Reshaping a minibinder against a response regulator

A leucine lies exposed on one helix of a response regulator from Ignavibacteria, with an isoleucine and a valine close by. Around this greasy patch stand two arginines, two lysines and a glutamate, so a binder has both a hydrophobic center and a charged rim to contend with.

The target sequence: MIGERKNILVVEDNRETQLIIKVALRDNYNVELINNAADAINVVRNNSFDIILLDVNLNGEGDGKDILTFLREKYNKTELPVIIMTAYDLSDEDKTFFNENANTFISKPIDKKIICSEIEKLIFN

The starting design, a minibinder of 66 residues: SFRDELSRAIRNKKGASAIKSLLKERLGDEHAERVASLFRMVADDGDEEDIEQLEEIIARLIDQSQ

Predicted complex (target, then binder):
Amino acid sequence: MIGERKNILVVEDNRETQLIIKVALRDNYNVELINNAADAINVVRNNSFDIILLDVNLNGEGDGKDILTFLREKYNKTELPVIIMTAYDLSDEDKTFFNENANTFISKPIDKKIICSEIEKLIFN
Amino acid sequence: SFRDELSRAIRNKKGASAIKSLLKERLGDEHAERVASLFRMVADDGDEEDIEQLEEIIARLIDQSQ
């Protein structure tokens, strides 16, 4: 049982969004919530995850690009799927970057049915 | 107090409309609606720690609205 439960890393600093994701996912997944880029990178170096949920505007500064750049130096999209959590106002340059490096997007505010569906698609193929 | 009344409403799992009405004067319609939606998720699937986190979120919003 323990080896069958998938591990999800969530990188998000908004407390409302963190609570939504925790409540939506914890019955079916092992969820680790991290609120900054440095800790997220450290956790990925030291632990294995099956999928990452990543806010593009961490601390309001766009640190999500830094995390994703780090991840793609080590893992391709199949090895470590990444779902981007975003407000709908991404620039065209940011859309291009995230389309090339992430697997899919989910709009904030997070909907439980949508996030569960997208995770299942990426984890279970 | 207002926070005590709110905590009792959350913990007694009153409906989202009741929570929204309680918060409307303090936070405005947008924040009250957002919190009511969050409450519905916590009431359906949340545990005691989630309720505490919700109360902390609301307390911060009230403090910021002062």

Nothing here was measured in a binding experiment; the structures and outcomes all come from a predictive model.

The binder began with its third and fourth helices, and the loop between them, laid over the target's Leu19, Ile20 and Val23. Each step below mutated the working design, meaning the best binder up to that point, and was judged against it.

The first step was Arg34Lys + Met41Leu. The binder's Arg34 formed a salt bridge with target Glu16, while Met41 rested against target Ile20, Ala24 and Lys112. By the model, binding was about as likely as before, and the starting design stayed. Lys34 found no lasting partner and Leu41 settled on target Ile20 and Val23, so neither original side chain seemed indispensable.

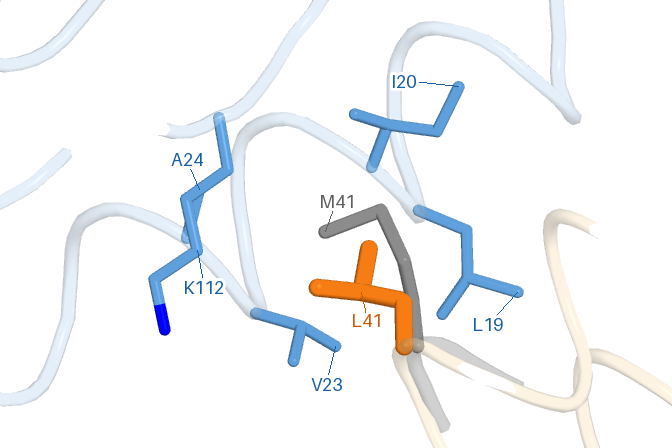
Met41Leu beside target Ile20, Val23, Ala24 and Lys112, with the old side chain in gray, the new one in orange and target residues in blue. In every panel, a dashed line is a polar contact in that particular model; the text goes by what most predictions agree on, which may be fewer bonds.

Ile57Leu + Arg60Leu altered the fourth helix, where Ile57 lay across target Arg15, Glu16 and Leu19, and Arg60 leaned on Arg15 despite their shared positive charge. The model judged this variant less likely to bind. It could not place the binder with confidence, leaving no new contacts to explain the drop.

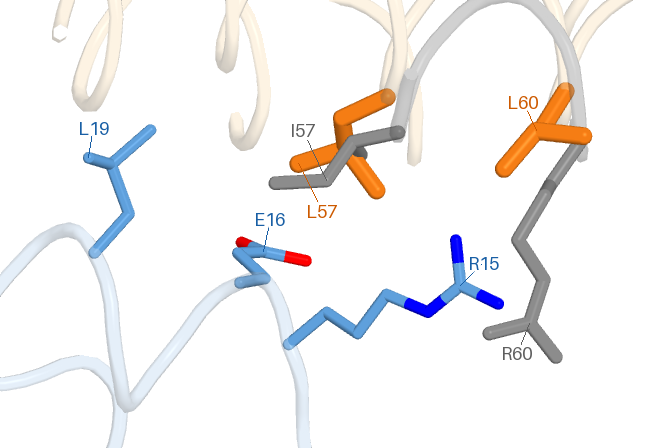
Ile57Leu + Arg60Leu near target Arg15, Glu16 and Leu19.

Next came Asp50Leu + Glu56Arg. Asp50 touched target Leu19 and Val23 and formed salt bridges with Lys22 and Arg26; Glu56 only grazed target Arg15. Predicted binding became less likely. Leu50 reached the same four residues but could not pair with their charges, Arg56 held nothing steadily, and the binder's Asp45 lost its bridge to target Lys112. Removing two acids beside a basic rim probably hurt.

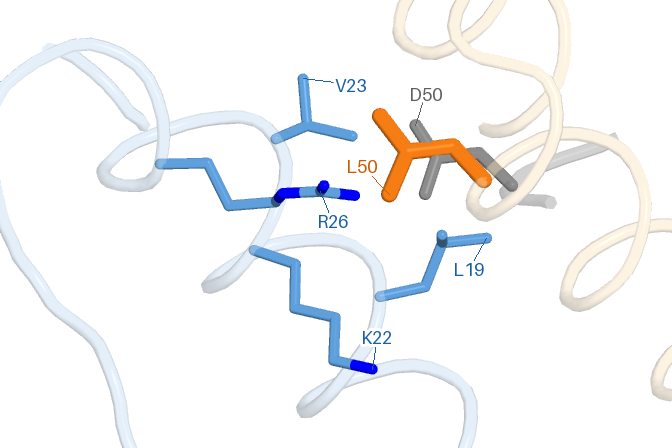
Asp50Leu among target Leu19, Lys22, Val23 and Arg26.

Glu49Asp + Asp50Asn shortened an acid that brushed target Lys22 and neutralized the one bridging Lys22 and Arg26. This pair was less likely to bind, by the model, and yielded no reliable pose. Asparagine resembles aspartate in shape, so the missing charge is a suspect, though Glu49Asp may have contributed.

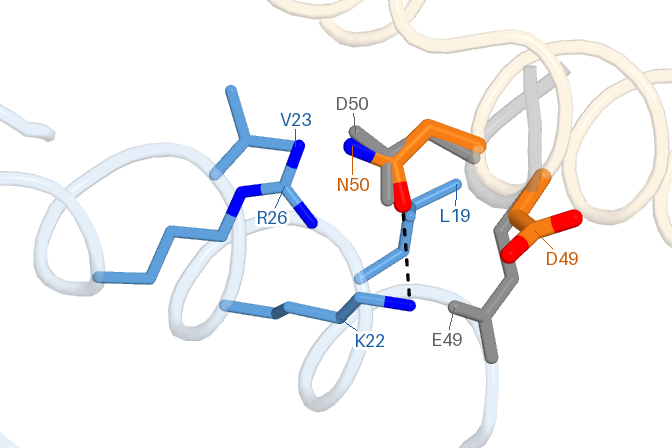
Glu49Asp + Asp50Asn near target Leu19, Lys22, Val23 and Arg26.

In Leu38Val + Gln53Glu, the outgoing leucine sat on target Glu16, Leu19 and Ile20, and the glutamine touched Leu19 and hydrogen bonded to Lys22. The model found binding more likely, and this became the working design. Val38 kept all three neighbors, while Glu53 stayed on Leu19 and formed salt bridges with target Arg15 and Lys22. An acid between two bases is a plausible explanation, although the mutations were not tested separately.

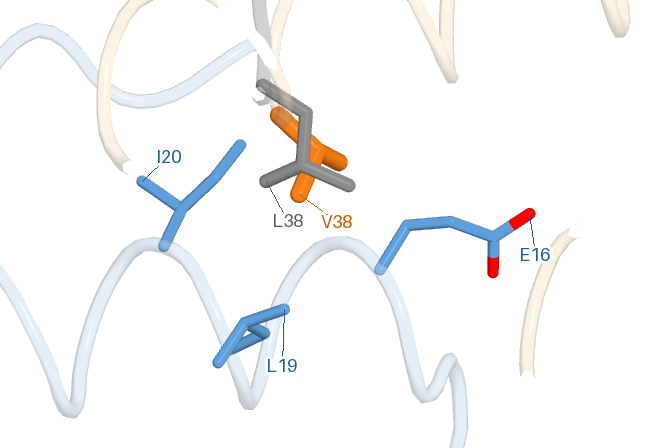
Leu38Val against target Glu16, Leu19 and Ile20.

Ser37Gly + Arg60Ser trimmed a serine that skimmed target Ile20 and Pro109 and the arginine next to target Arg15. The predicted chance of binding hardly moved, so neither was adopted. Both new residues lacked steady contacts. Relief from charge repulsion may have been offset by lost packing, or by glycine's tendency to loosen a helix.

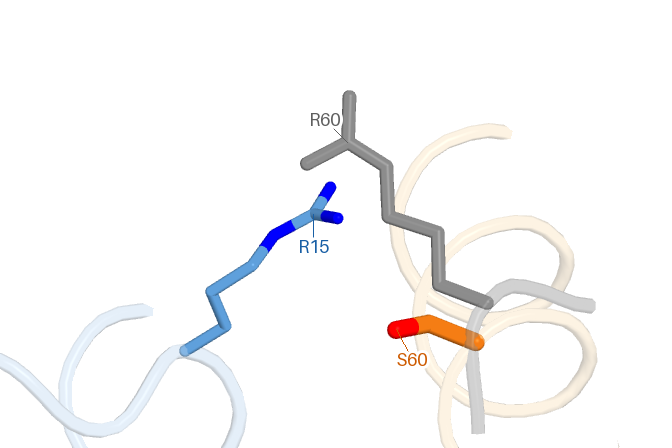
Arg60Ser beside target Arg15.

Ser37Gln + Arg60Met replaced the same two residues, at the edge of target Ile20, Pro109 and Arg15, with flexible, uncharged side chains. Binding was no more or less likely in the model, and the working design stood. Gln37 only brushed Pro109, as Met60 did Arg15, suggesting that both positions were peripheral.

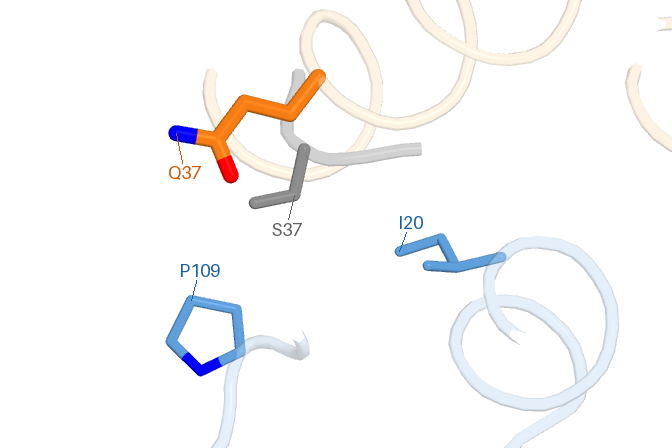
Ser37Gln near target Ile20 and Pro109.

Lys14Arg + Asp47Asn involved two binder loop residues. Lys14 had no regular contact with the target, and Asp47 formed a salt bridge with target Arg26. By the model, the result was more likely to bind, and both mutations were carried forward. Arg14 remained out of contact and Asn47 merely grazed Arg26. The contacts do not explain this gain, but that particular bridge was evidently expendable.

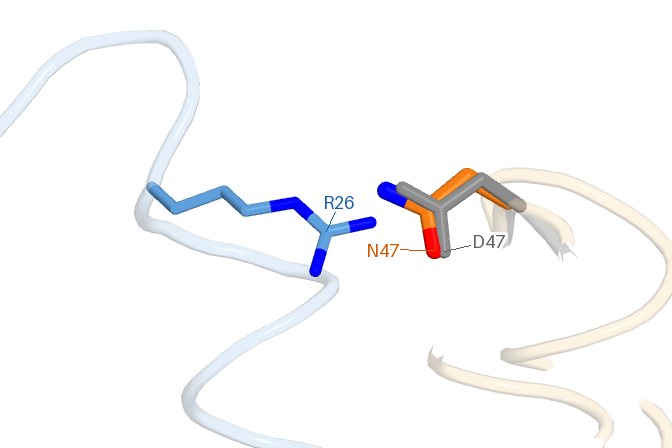
Asp47Asn beside target Arg26.

Glu56Gly + Leu61Arg changed two residues that lightly touched target Arg15 and Glu16, respectively. The model rated the variant less likely to bind. Arg61 gained a salt bridge with Glu16, while Gly56 had no stable contact. Perhaps glycine weakened the fourth helix, or the binder missed Leu61; either way, an added bridge did not guarantee a better design.

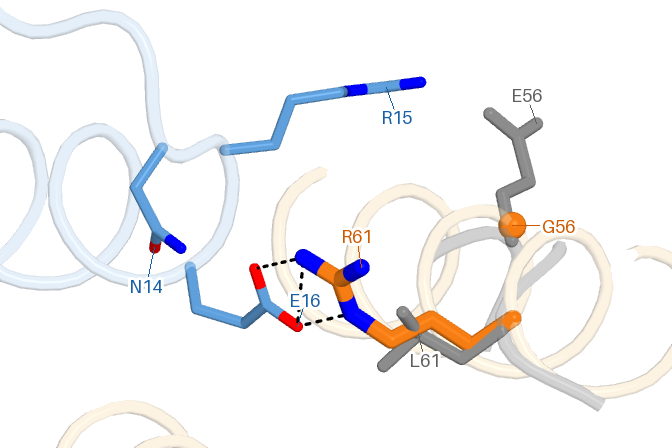
Glu56Gly + Leu61Arg near target Asn14, Arg15 and Glu16.

Then came Gly46Met + Arg60Ser. Gly46, in the loop between the contacting helices, barely reached target Val23 and Arg26, and Arg60 still stood near target Arg15. Binding became more likely by the model's estimate, making this the working design. Met46 lay against Val23, and Ser60 just grazed Arg15. The binder's Val42 picked up target Ile20 and Val23, while Met41 shifted to target Ile110. Better coverage of the hydrophobic patch probably helped, since Arg60Ser had brought no gain with its earlier partner.

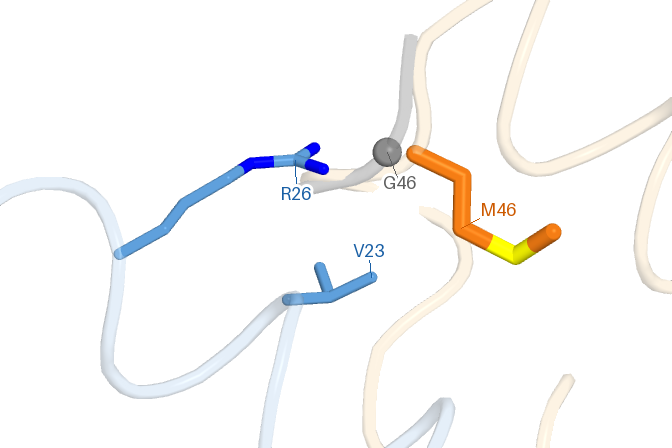
Gly46Met near target Val23 and Arg26.

Met46Leu + Glu53Met exchanged the methionine on target Val23 and the glutamate then bridging target Lys22. This combination was predicted to be less likely to bind. Leu46 left Val23 and only skimmed Arg26, while Met53 spread over target Arg15, Gln18 and Leu19. That extra packing apparently did not cover the loss of a charge pair and a hydrophobic contact.

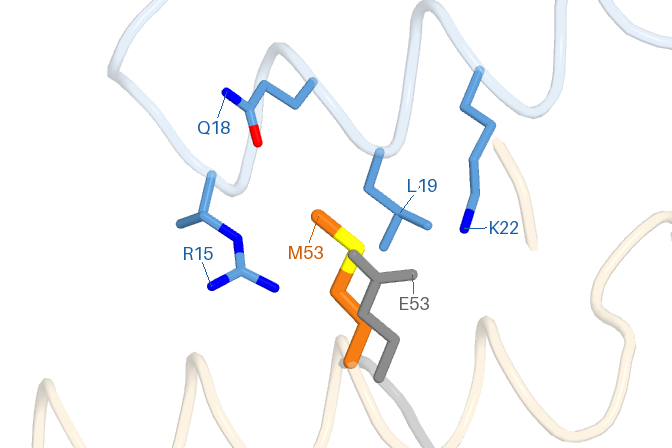
Glu53Met among target Arg15, Gln18, Leu19 and Lys22.

Val38Ala + Ile57Val shrank two side chains, the first touching target Glu16, Leu19 and Ile20, the second Arg15 and Glu16. The modelled likelihood of binding fell. Val57 kept both neighbors, but Ala38 retained only Ile20, and the binder's Met46 came off target Val23. The smaller residues may have left the interface underfilled.

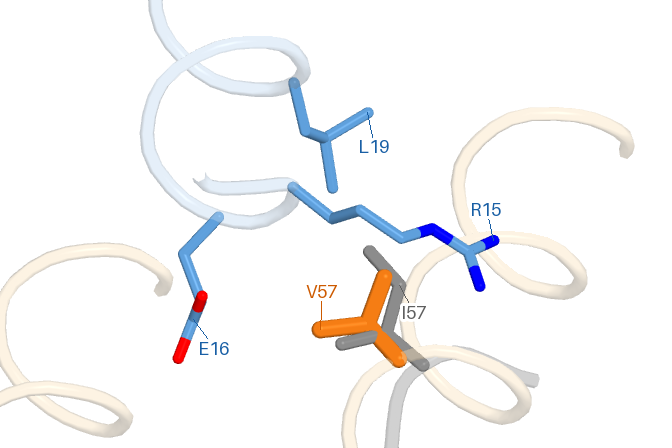
Ile57Val beside target Arg15, Glu16 and Leu19.

Ser37Gln + Ser60Gly addressed one serine now resting on target Pro109 and another just reaching target Arg15. The model saw binding as about equally likely, and the serines stayed. Gln37 kept the proline contact and Gly60 made no steady one, further evidence that these positions were tolerant.

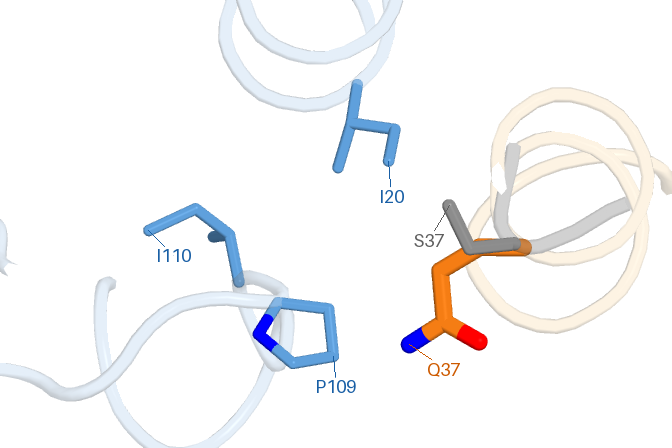
Ser37Gln near target Ile20, Pro109 and Ile110.

Asp45Trp + Asp50Val put hydrophobic residues in place of two acids. Asp45 had a backbone hydrogen bond to target Arg26 and a salt bridge with Lys112; Asp50 bridged Lys22 and Arg26 while touching Leu19 and Val23. The variant was far less likely to bind, by the model. Trp45 lay on Val23 and Lys112, and Val50 touched only Leu19. The binder's Glu49 took up bridges to Lys22 and Arg26, but seemingly could not replace the polar network that was lost.

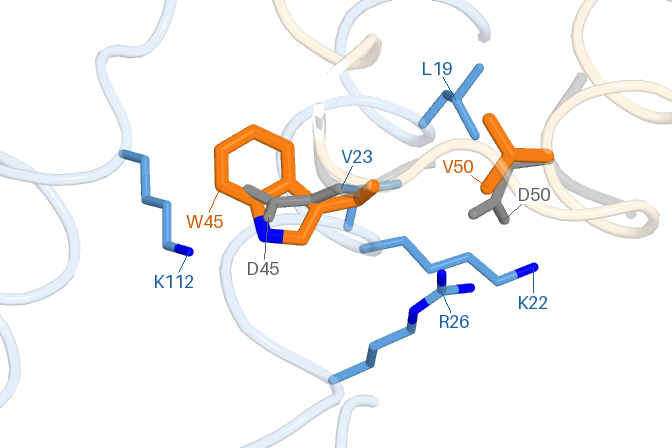
Asp45Trp + Asp50Val among target Leu19, Lys22, Val23, Arg26 and Lys112.

Met46Gln + Ile57Val changed the methionine on target Val23 and the isoleucine on target Arg15 and Glu16. Predicted binding became much less likely. Val57 again kept its neighbors, but Gln46 held nothing, and the binder's Asp45 lost its hydrogen bond to target Arg26. A polar amide may suit the surface of Val23 poorly and unsettle the loop, although Val57 had now appeared in two setbacks.

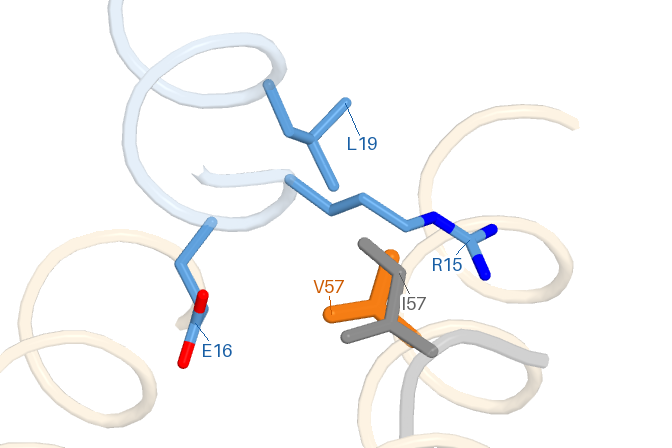
Ile57Val near target Arg15, Glu16 and Leu19.

In Val35Leu + Glu56Asn, the valine scarcely reached target Glu16, and the glutamate had by now formed a salt bridge with target Arg15. The model considered this variant more likely to bind, and it became the working design. Leu35 rested on Glu16, and Asn56 only brushed Arg15, which paired with the binder's Glu53 instead. Leucine's longer reach may have helped, even as Val38 drew away from target Glu16 and Leu19.

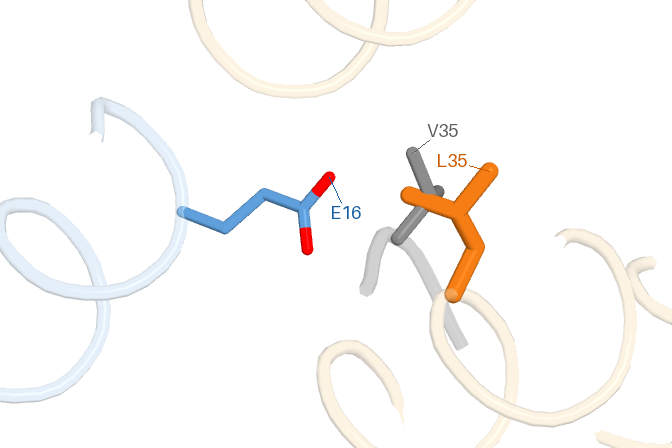
Val35Leu beside target Glu16.

Leu35Asn + Met46Phe replaced the leucine on target Glu16 and a methionine that now only grazed target Val23 and Arg26. By the model, binding was far less likely. Asn35 hydrogen bonded to Glu16 and Phe46 pressed on Leu19 and Val23, but the binder's Val42 lost Ile20 and Val23, and Asp50 lost Leu19. The rigid ring may have displaced its neighbors, or the hydrogen bond may have been a poor trade for leucine's packing.

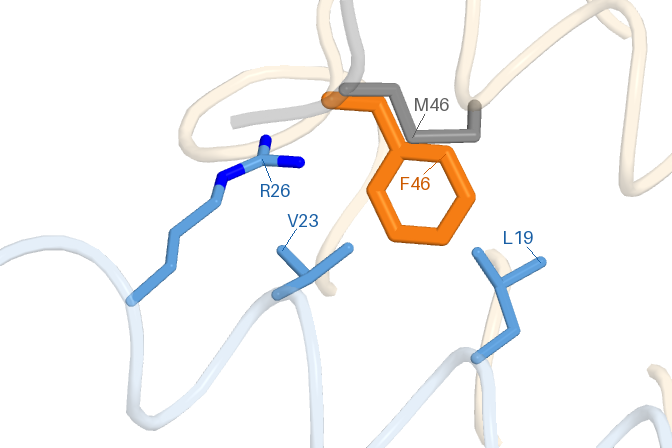
Met46Phe near target Leu19, Val23 and Arg26.

Leu35Phe + Leu54Gln changed two leucines, one on target Glu16 and the other on target Leu19. The model's verdict was much less likely to bind. Both replacements kept those partners, and the binder's Glu53 even regained a bridge to target Lys22, so the contacts alone offer no explanation. Glutamine may be too polar for a spot against Leu19, or phenylalanine too bulky at position 35.

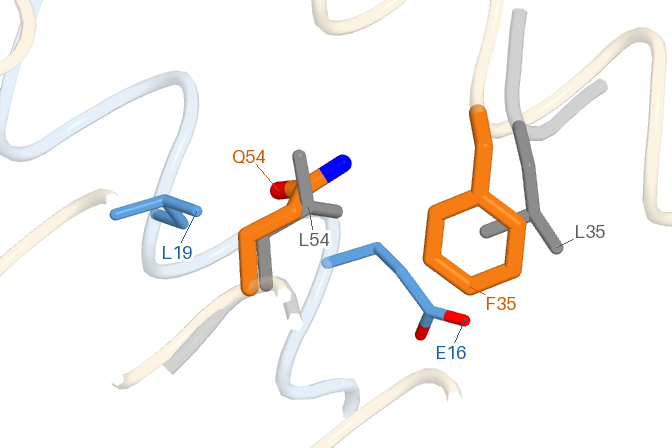
Leu35Phe + Leu54Gln beside target Glu16 and Leu19.

The best design overall was therefore the one reached with Val35Leu + Glu56Asn, which also carried Lys14Arg, Leu38Val, Gly46Met, Asp47Asn, Gln53Glu and Arg60Ser. It was predicted to be far more likely to bind than the starting design, with a confidently modelled interface.

The final sequence: SFRDELSRAIRNKRGASAIKSLLKERLGDEHAERLASVFRMVADDMNEEDIEELENIIASLIDQSQ

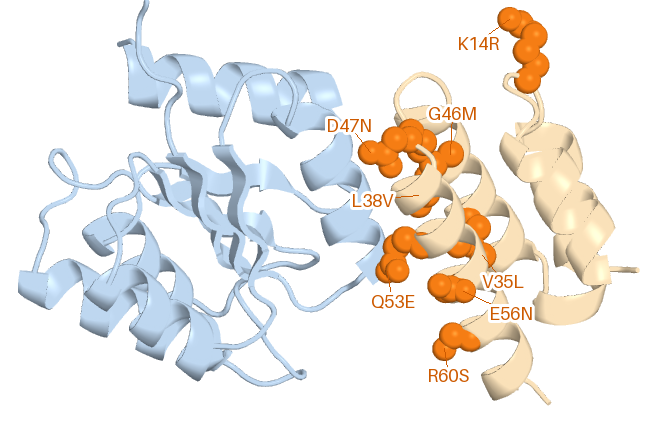
The whole final complex, with the target in pale blue, the binder in pale orange and side chains that differ from the start as orange spheres.

For this target, the predictions favor a hydrophobic center built from moderately sized aliphatic side chains. The binder's Val38, Met41 and Val42 covered target Ile20, with Val42 also on Val23. Leu54 met target Leu19, and Leu35 and Ile57 lay along Glu16, with Ile57 reaching Arg15 too. Methionine was the favored residue at binder position 46, although its final contact was light and the alternatives were all tried alongside other mutations.

Around that center, the predictions favor well-placed acids: binder Asp45 for target Lys112, with its backbone bonded to Arg26, Asp50 for Lys22 and Arg26, and Glu53 for Arg15. Every variant that gave up one of these fared worse. Other bridges seemed optional, including those from binder Asp47 and Glu56 and the one Arg34 kept with target Glu16, while positions 37 and 60 accepted several residues. The changes to avoid, as far as paired mutations can show, are stripping the charge from the three key acids, shrinking binder positions 38 and 57 further, and putting polar or aromatic side chains where the central leucines and Met46 sit.